A binder for this site on an acylphosphatase from unclassified Elusimicrobiota has to deal with a chemically mixed surface. Aromatic rings, which favor being covered, lie among arginines, polar side chains and exposed backbone, which need partners if they are taken out of water.

Target sequence: MMRLKLRISGSVQGVGYRFFMQGLARRQDLTGWVRNCSNGDVETEAQGQKERLEDFILQLEKGHPWAQVSKIMREPLPEKILEKGFEIRF

Starting binder, an 86-residue minibinder: MSEAEGEAMRRELSEVVFRIMDRFYRGKFTLGQIRDDMEEVFAIQKKLLAAGKITKEDAQDALLAIAFALRGYVKRVAERRSGLHR

Predicted starting complex, target first:
Amino acid sequence: MMRLKLRISGSVQGVGYRFFMQGLARRQDLTGWVRNCSNGDVETEAQGQKERLEDFILQLEKGHPWAQVSKIMREPLPEKILEKGFEIRF
Amino acid sequence: MSEAEGEAMRRELSEVVFRIMDRFYRGKFTLGQIRDDMEEVFAIQKKLLAAGKITKEDAQDALLAIAFALRGYVKRVAERRSGLHR
Repeated sequence: MMRLKLRISGSVQGVGYRFFMQGLARRQDLTGWVRNCSNGDVETEAQGQKERLEDFILQLEKGHPWAQVSKIMREPLPEKILEKGFEIRF
Repeated sequence: MSEAEGEAMRRELSEVVFRIMDRFYRGKFTLGQIRDDMEEVFAIQKKLLAAGKITKEDAQDALLAIAFALRGYVKRVAERRSGLHR
């Protein structure tokens, strides 16, 4: 069980990416949240099993037909106890 | 609408969108279920837009995500019928 902060750069806003990410995260049993940043990036905190987080990141990079991801920055974070669900922050 | 009410309704929006996308992902649904869910999305979005709690871009993103899930479902059905997986 681990928690990551991800900052996703590229052509990633305006293509339904936050909802795509929520669906993917929930199917992978990840908890956390996602939001659009004012600079055009997408930011997320995701928590779950390491293998599922790695699959999540791969799909974030390559799994959306209209998103063009140029970079994903990762930062380890402390786990959150009792976190449930994966939410979009509008 | 209060900030708390807005947040709750935005969560409700994301839940209905997720439900529609999940129906397409699993491939188990009726047209009536999709119709009813889409009516719910439009009703929620109308309230949130009128209250200024989501942008038009947020509403478009939600609909685009649903369209991509539908596209994925349609492609899988078409591939199975053509025998491309043999």

The binder meets the target mainly through helices 1 and 3. None of these binders has been made or tested, so every structure and binding effect is a prediction. Each mutant is built on the running best, at first the starting design, and compared with it.

M21→E is predicted to be neutral for binding. In helix 1, the binder's methionine rests against the target's F19, whereas glutamate only grazes F19, F20 and G23. A hydrogen bond also appears between binder S14 and target Q22, involving backbone, and may offset the lost packing. M21 stays.

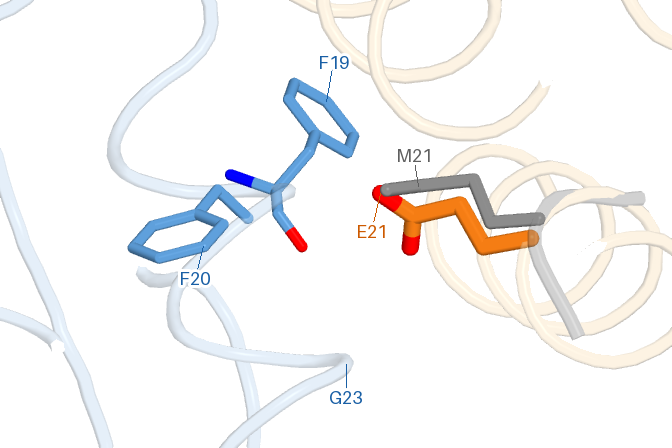
M21→E beside target F19, F20 and G23, with the old side chain gray, the new one orange and the target's residues blue. Here and below, any dashes link polar atoms that lie close in one sampled model; the description keeps to bonds found in a majority of the models.

E57→Q brings a computed increase in binding. The glutamate, in helix 3, has no lasting contact, while glutamine lies against G14 in a target loop. A neutral amide may be easier than a carboxylate to settle beside that backbone. Although binder F68 loses touch with target H64, this mutant becomes the running best.

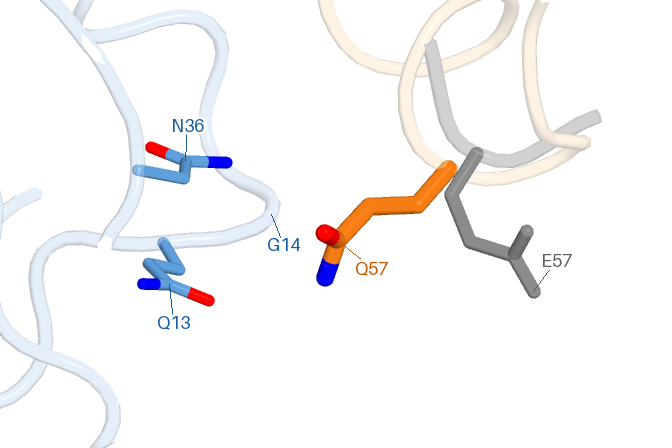
E57→Q with target Q13, G14 and N36.

With A62→F, the target is expected to be held far more weakly. The helix 3 alanine sits against target F19. Phenylalanine touches both F19 and F90, and binder Q60 and D61 gain hydrogen bonds to the backbone of target G14. These gains do not explain the result; perhaps the ring is too bulky for the helix to seat well. A62 stays.

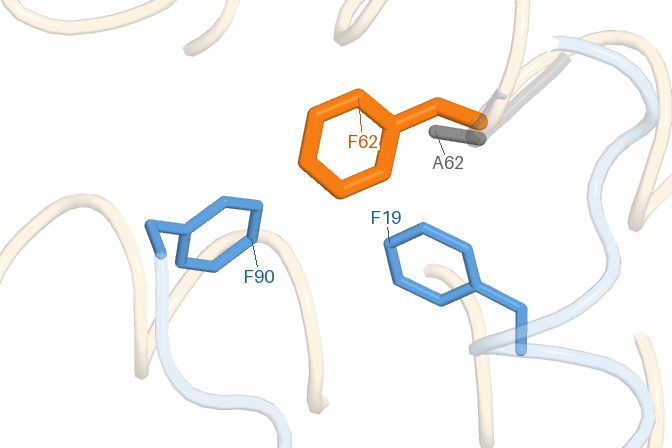
A62→F with target F19 and F90.

Predicted affinity goes down for R10→G. This helix 1 arginine lies against the target's F90, which glycine scarcely reaches. Losing the long side chain probably uncovers the ring, and glycine may also loosen the helix. The mutation is dropped.

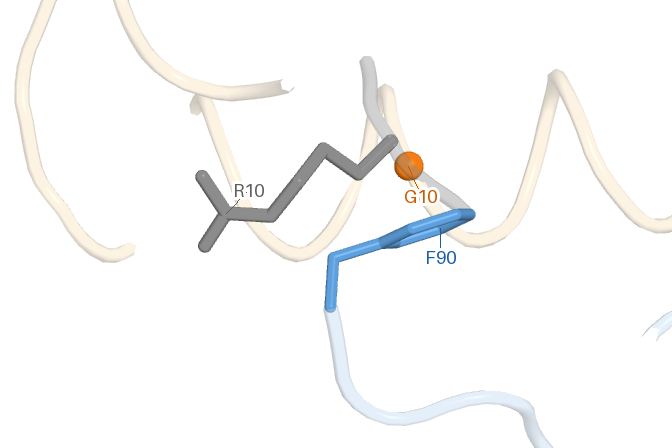
R10→G with target F90.

R11→Y is predicted to leave the binder less able to bind. In the running best, this helix 1 arginine only brushes target E87, and tyrosine makes fuller contact. The closer fit may not repay the loss of a positive charge near that glutamate. R11 is retained.

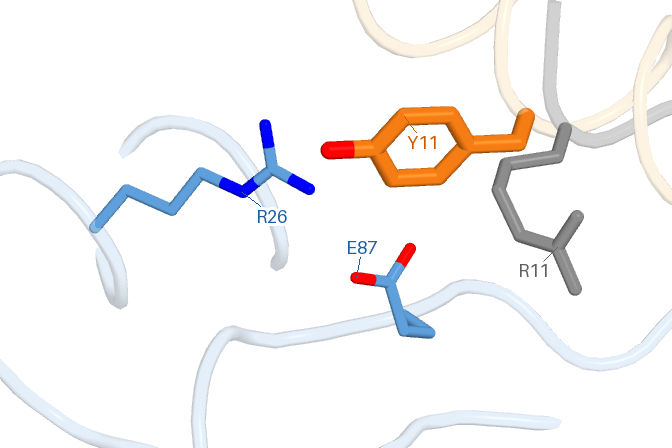
R11→Y with target R26 and E87.

The binder with D58→H falls far short of the running best in the modelling. The helix 3 aspartate forms a salt bridge with target R18 and touches F90. Histidine keeps the F90 contact but loses the bridge, which suggests that the negative charge is what matters here. D58 stays.

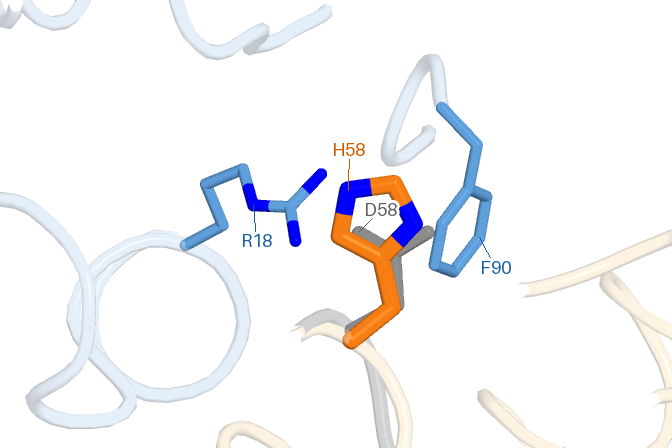
D58→H with target R18 and F90.

For K47→R, the computed effect on binding is neutral. Neither side chain makes steady contact with the target from this position in helix 2, and the charge is conserved. The lysine is kept.

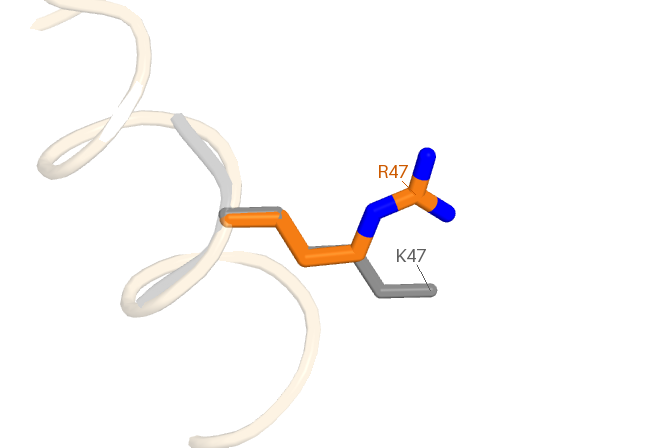
K47→R, with no target residue close enough to be drawn.

S14→Q yields a predicted gain in binding. From helix 1, serine only skims target F19, Q22, E87 and I88. Glutamine reaches far enough to fit against Q22, I88 and F90, and it hydrogen-bonds to Q22 and the backbone of I88. Its amide, both donor and acceptor, seems well suited to linking the target's helix and strand. Binder F68 also regains target H64, and the mutation joins Q57 in the running best.

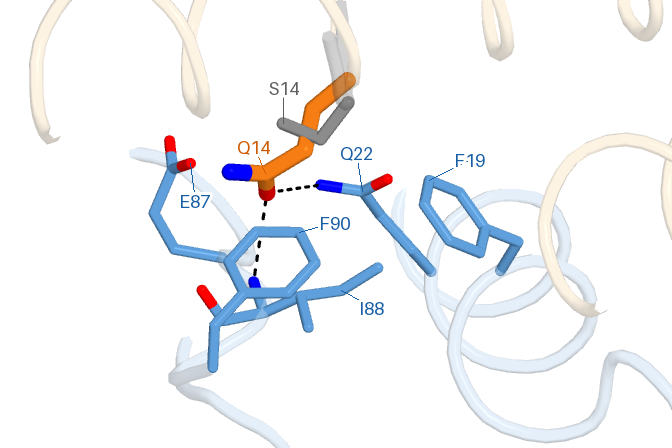
S14→Q with target F19, Q22, E87, I88 and F90.

With L64→I, the target is expected to be held about as tightly. The helix 3 leucine touches target V15, and isoleucine adds G16 and W66. The wider contact brings no clear benefit, so either hydrophobic shape seems adequate. L64 remains.

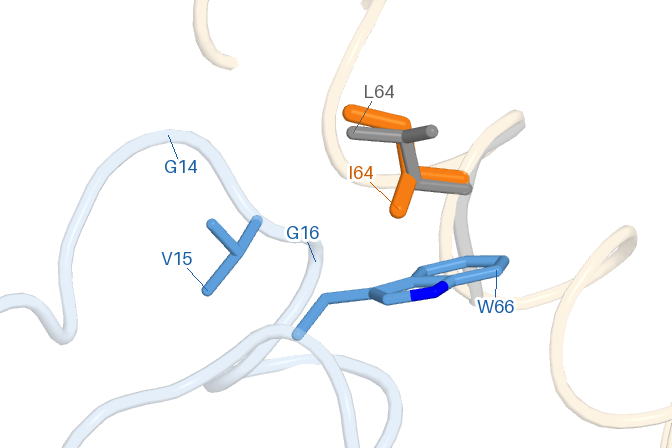
L64→I with target G14, V15, G16 and W66.

Predicted affinity falls with Q14→I. Isoleucine still lies against target Q22, I88 and F90, but it cannot make glutamine's hydrogen bonds. Taken with the serine, this suggests that the position needs both reach and a polar tip. Q14 is kept.

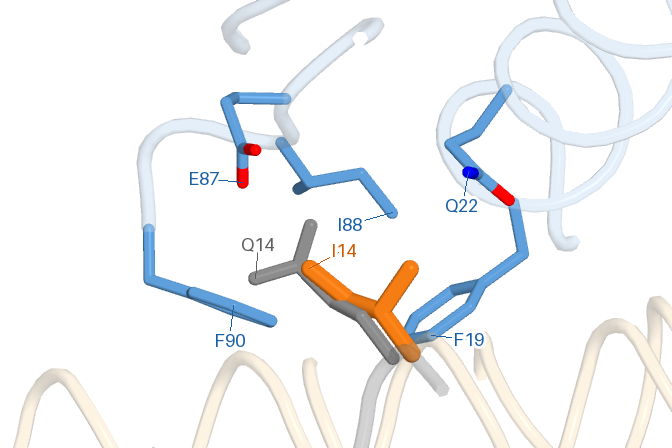
Q14→I with target F19, Q22, E87, I88 and F90.

F68→V is modelled as leaving the binder better able to bind. In helix 3, both residues contact target F20, H64, P65 and W66, and with valine in place binder A65 also reaches target G16. The smaller side chain may let the helix settle closer while still covering this ring-rich patch. V68 is carried forward with Q14 and Q57.

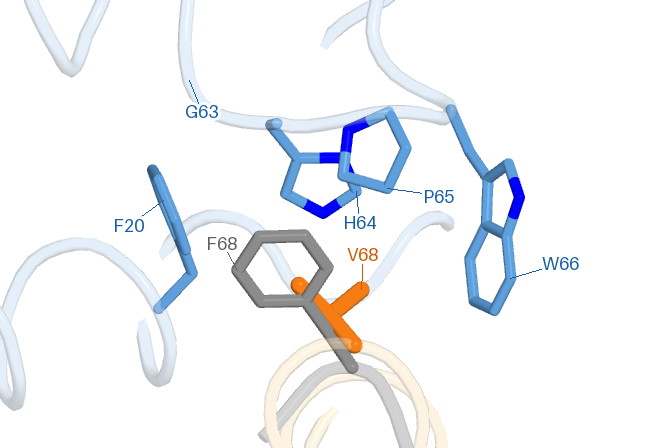
F68→V with target F20, G63, H64, P65 and W66.

The binder with R71→H roughly matches the running best in predicted binding. Arginine and histidine both lean on target P65 from helix 3, so this contact apparently does not depend on arginine's length or full charge. R71 stays.

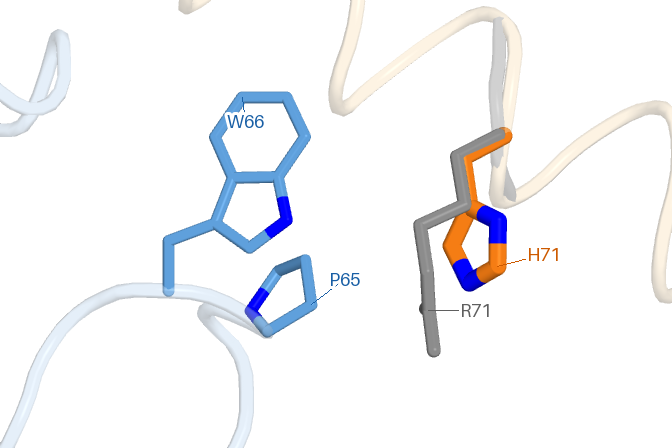
R71→H with target P65 and W66.

For A65→L, the predicted effect is unfavorable. The helix 3 alanine nestles against target G16 and F19, while leucine touches F19 and F20. Binder M21 shifts from target F19 to G23, and binder V68 loses F20 and H64. The extra bulk appears to push neighboring side chains off their partners, and the mutation is dropped.

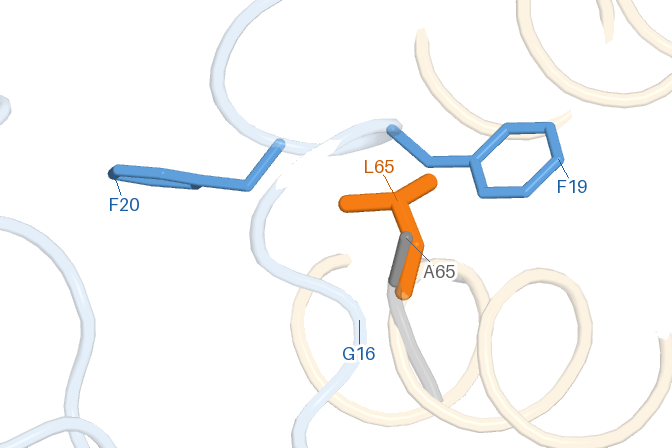
A65→L with target G16, F19 and F20.

A62→E causes a large decrease in computed binding. Glutamate still touches target F19, but binder Q14 loses its hydrogen bond to the I88 backbone, and both Q14 and binder I54 come away from target F90. Burying a charge is probably costly, though the phenylalanine result points to size as a shared problem. A62 stays.

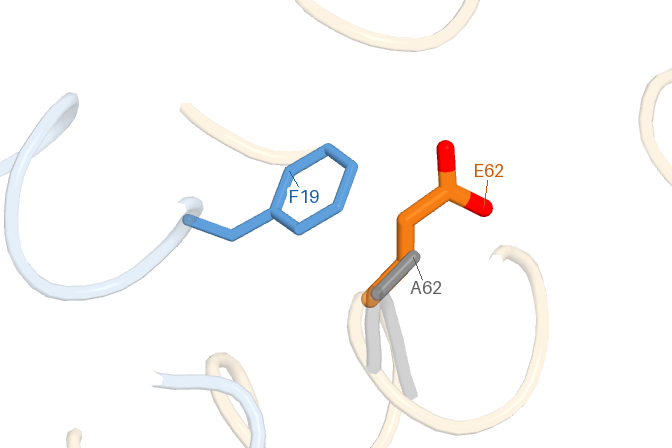
A62→E with target F19.

With A62→G, the target should be held about equally tightly, according to the prediction. Glycine gives up most of alanine's contact with target F19 at no evident cost. Across the variants at this position, staying small seems to matter more than touching the ring. The alanine is retained.

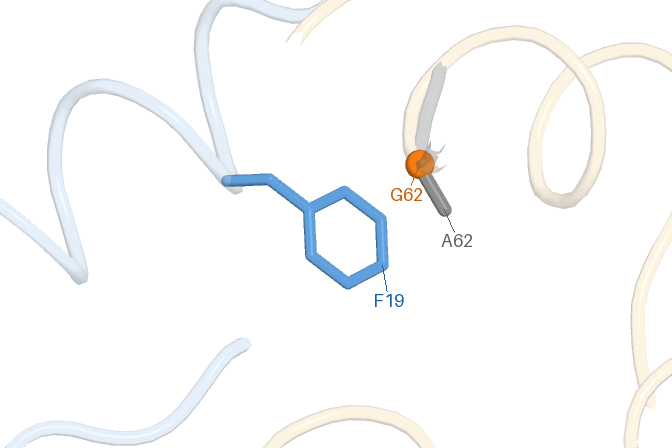
A62→G with target F19.

Predicted affinity stays about the same with R10→K. Lysine lies against target F90 as arginine does. Set beside the glycine result, this suggests that a long, positively charged side chain of either kind will serve. R10 is kept.

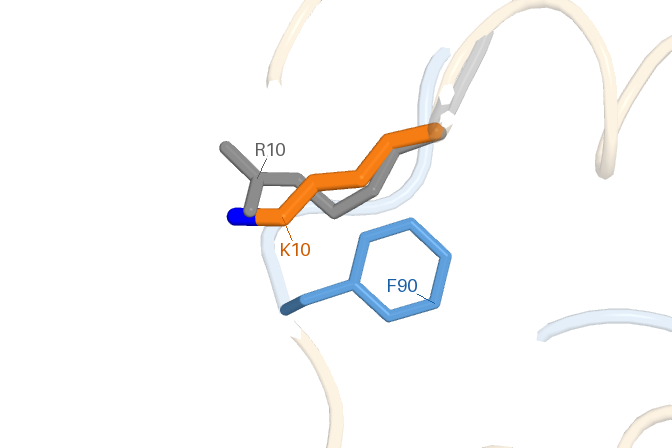
R10→K with target F90.

The best design overall carries S14→Q + E57→Q + F68→V. It is predicted to bind far better than the starting design, and its interface is modelled with confidence. Q57 is not among its steady contacts, so the reason for that mutation's benefit remains uncertain.

Final binder: MSEAEGEAMRRELQEVVFRIMDRFYRGKFTLGQIRDDMEEVFAIQKKLLAAGKITKQDAQDALLAIAVALRGYVKRVAERRSGLHR

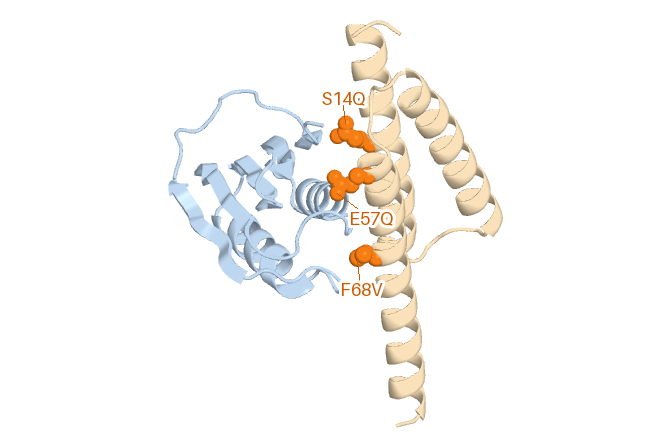
The whole final complex, with the target pale blue, the binder pale orange and the side chains that differ from the start as orange spheres.

The predictions favor a binder that covers this target's rings without crowding them. Around target F19, that means small residues on the binder: alanine or glycine at 62 and alanine at 65. Against target F20, H64, P65 and W66, a compact valine at binder position 68 is preferred to phenylalanine. Target F90 is best met by a long side chain at binder position 10, either arginine or lysine.

Among the polar positions, the predictions favor glutamine at 14, bonded to target Q22 and the I88 backbone, aspartate at 58, paired with target R18, and glutamine over glutamate at 57. Binder E15 and D61 also form salt bridges, with target R26 and R18 respectively, and binder V17, F18, Y25 and I54 add packing, but none of these was varied. Binder positions 21, 47, 64 and 71 tolerate the substitutions tried.

The changes to avoid, on these predictions, are larger side chains at 62 or 65, loss of the acid at 58, a purely hydrophobic residue at 14, glycine at 10 and tyrosine in place of R11. Added contact alone is a poor guide at this site, where size and polar pairing appear to count for more.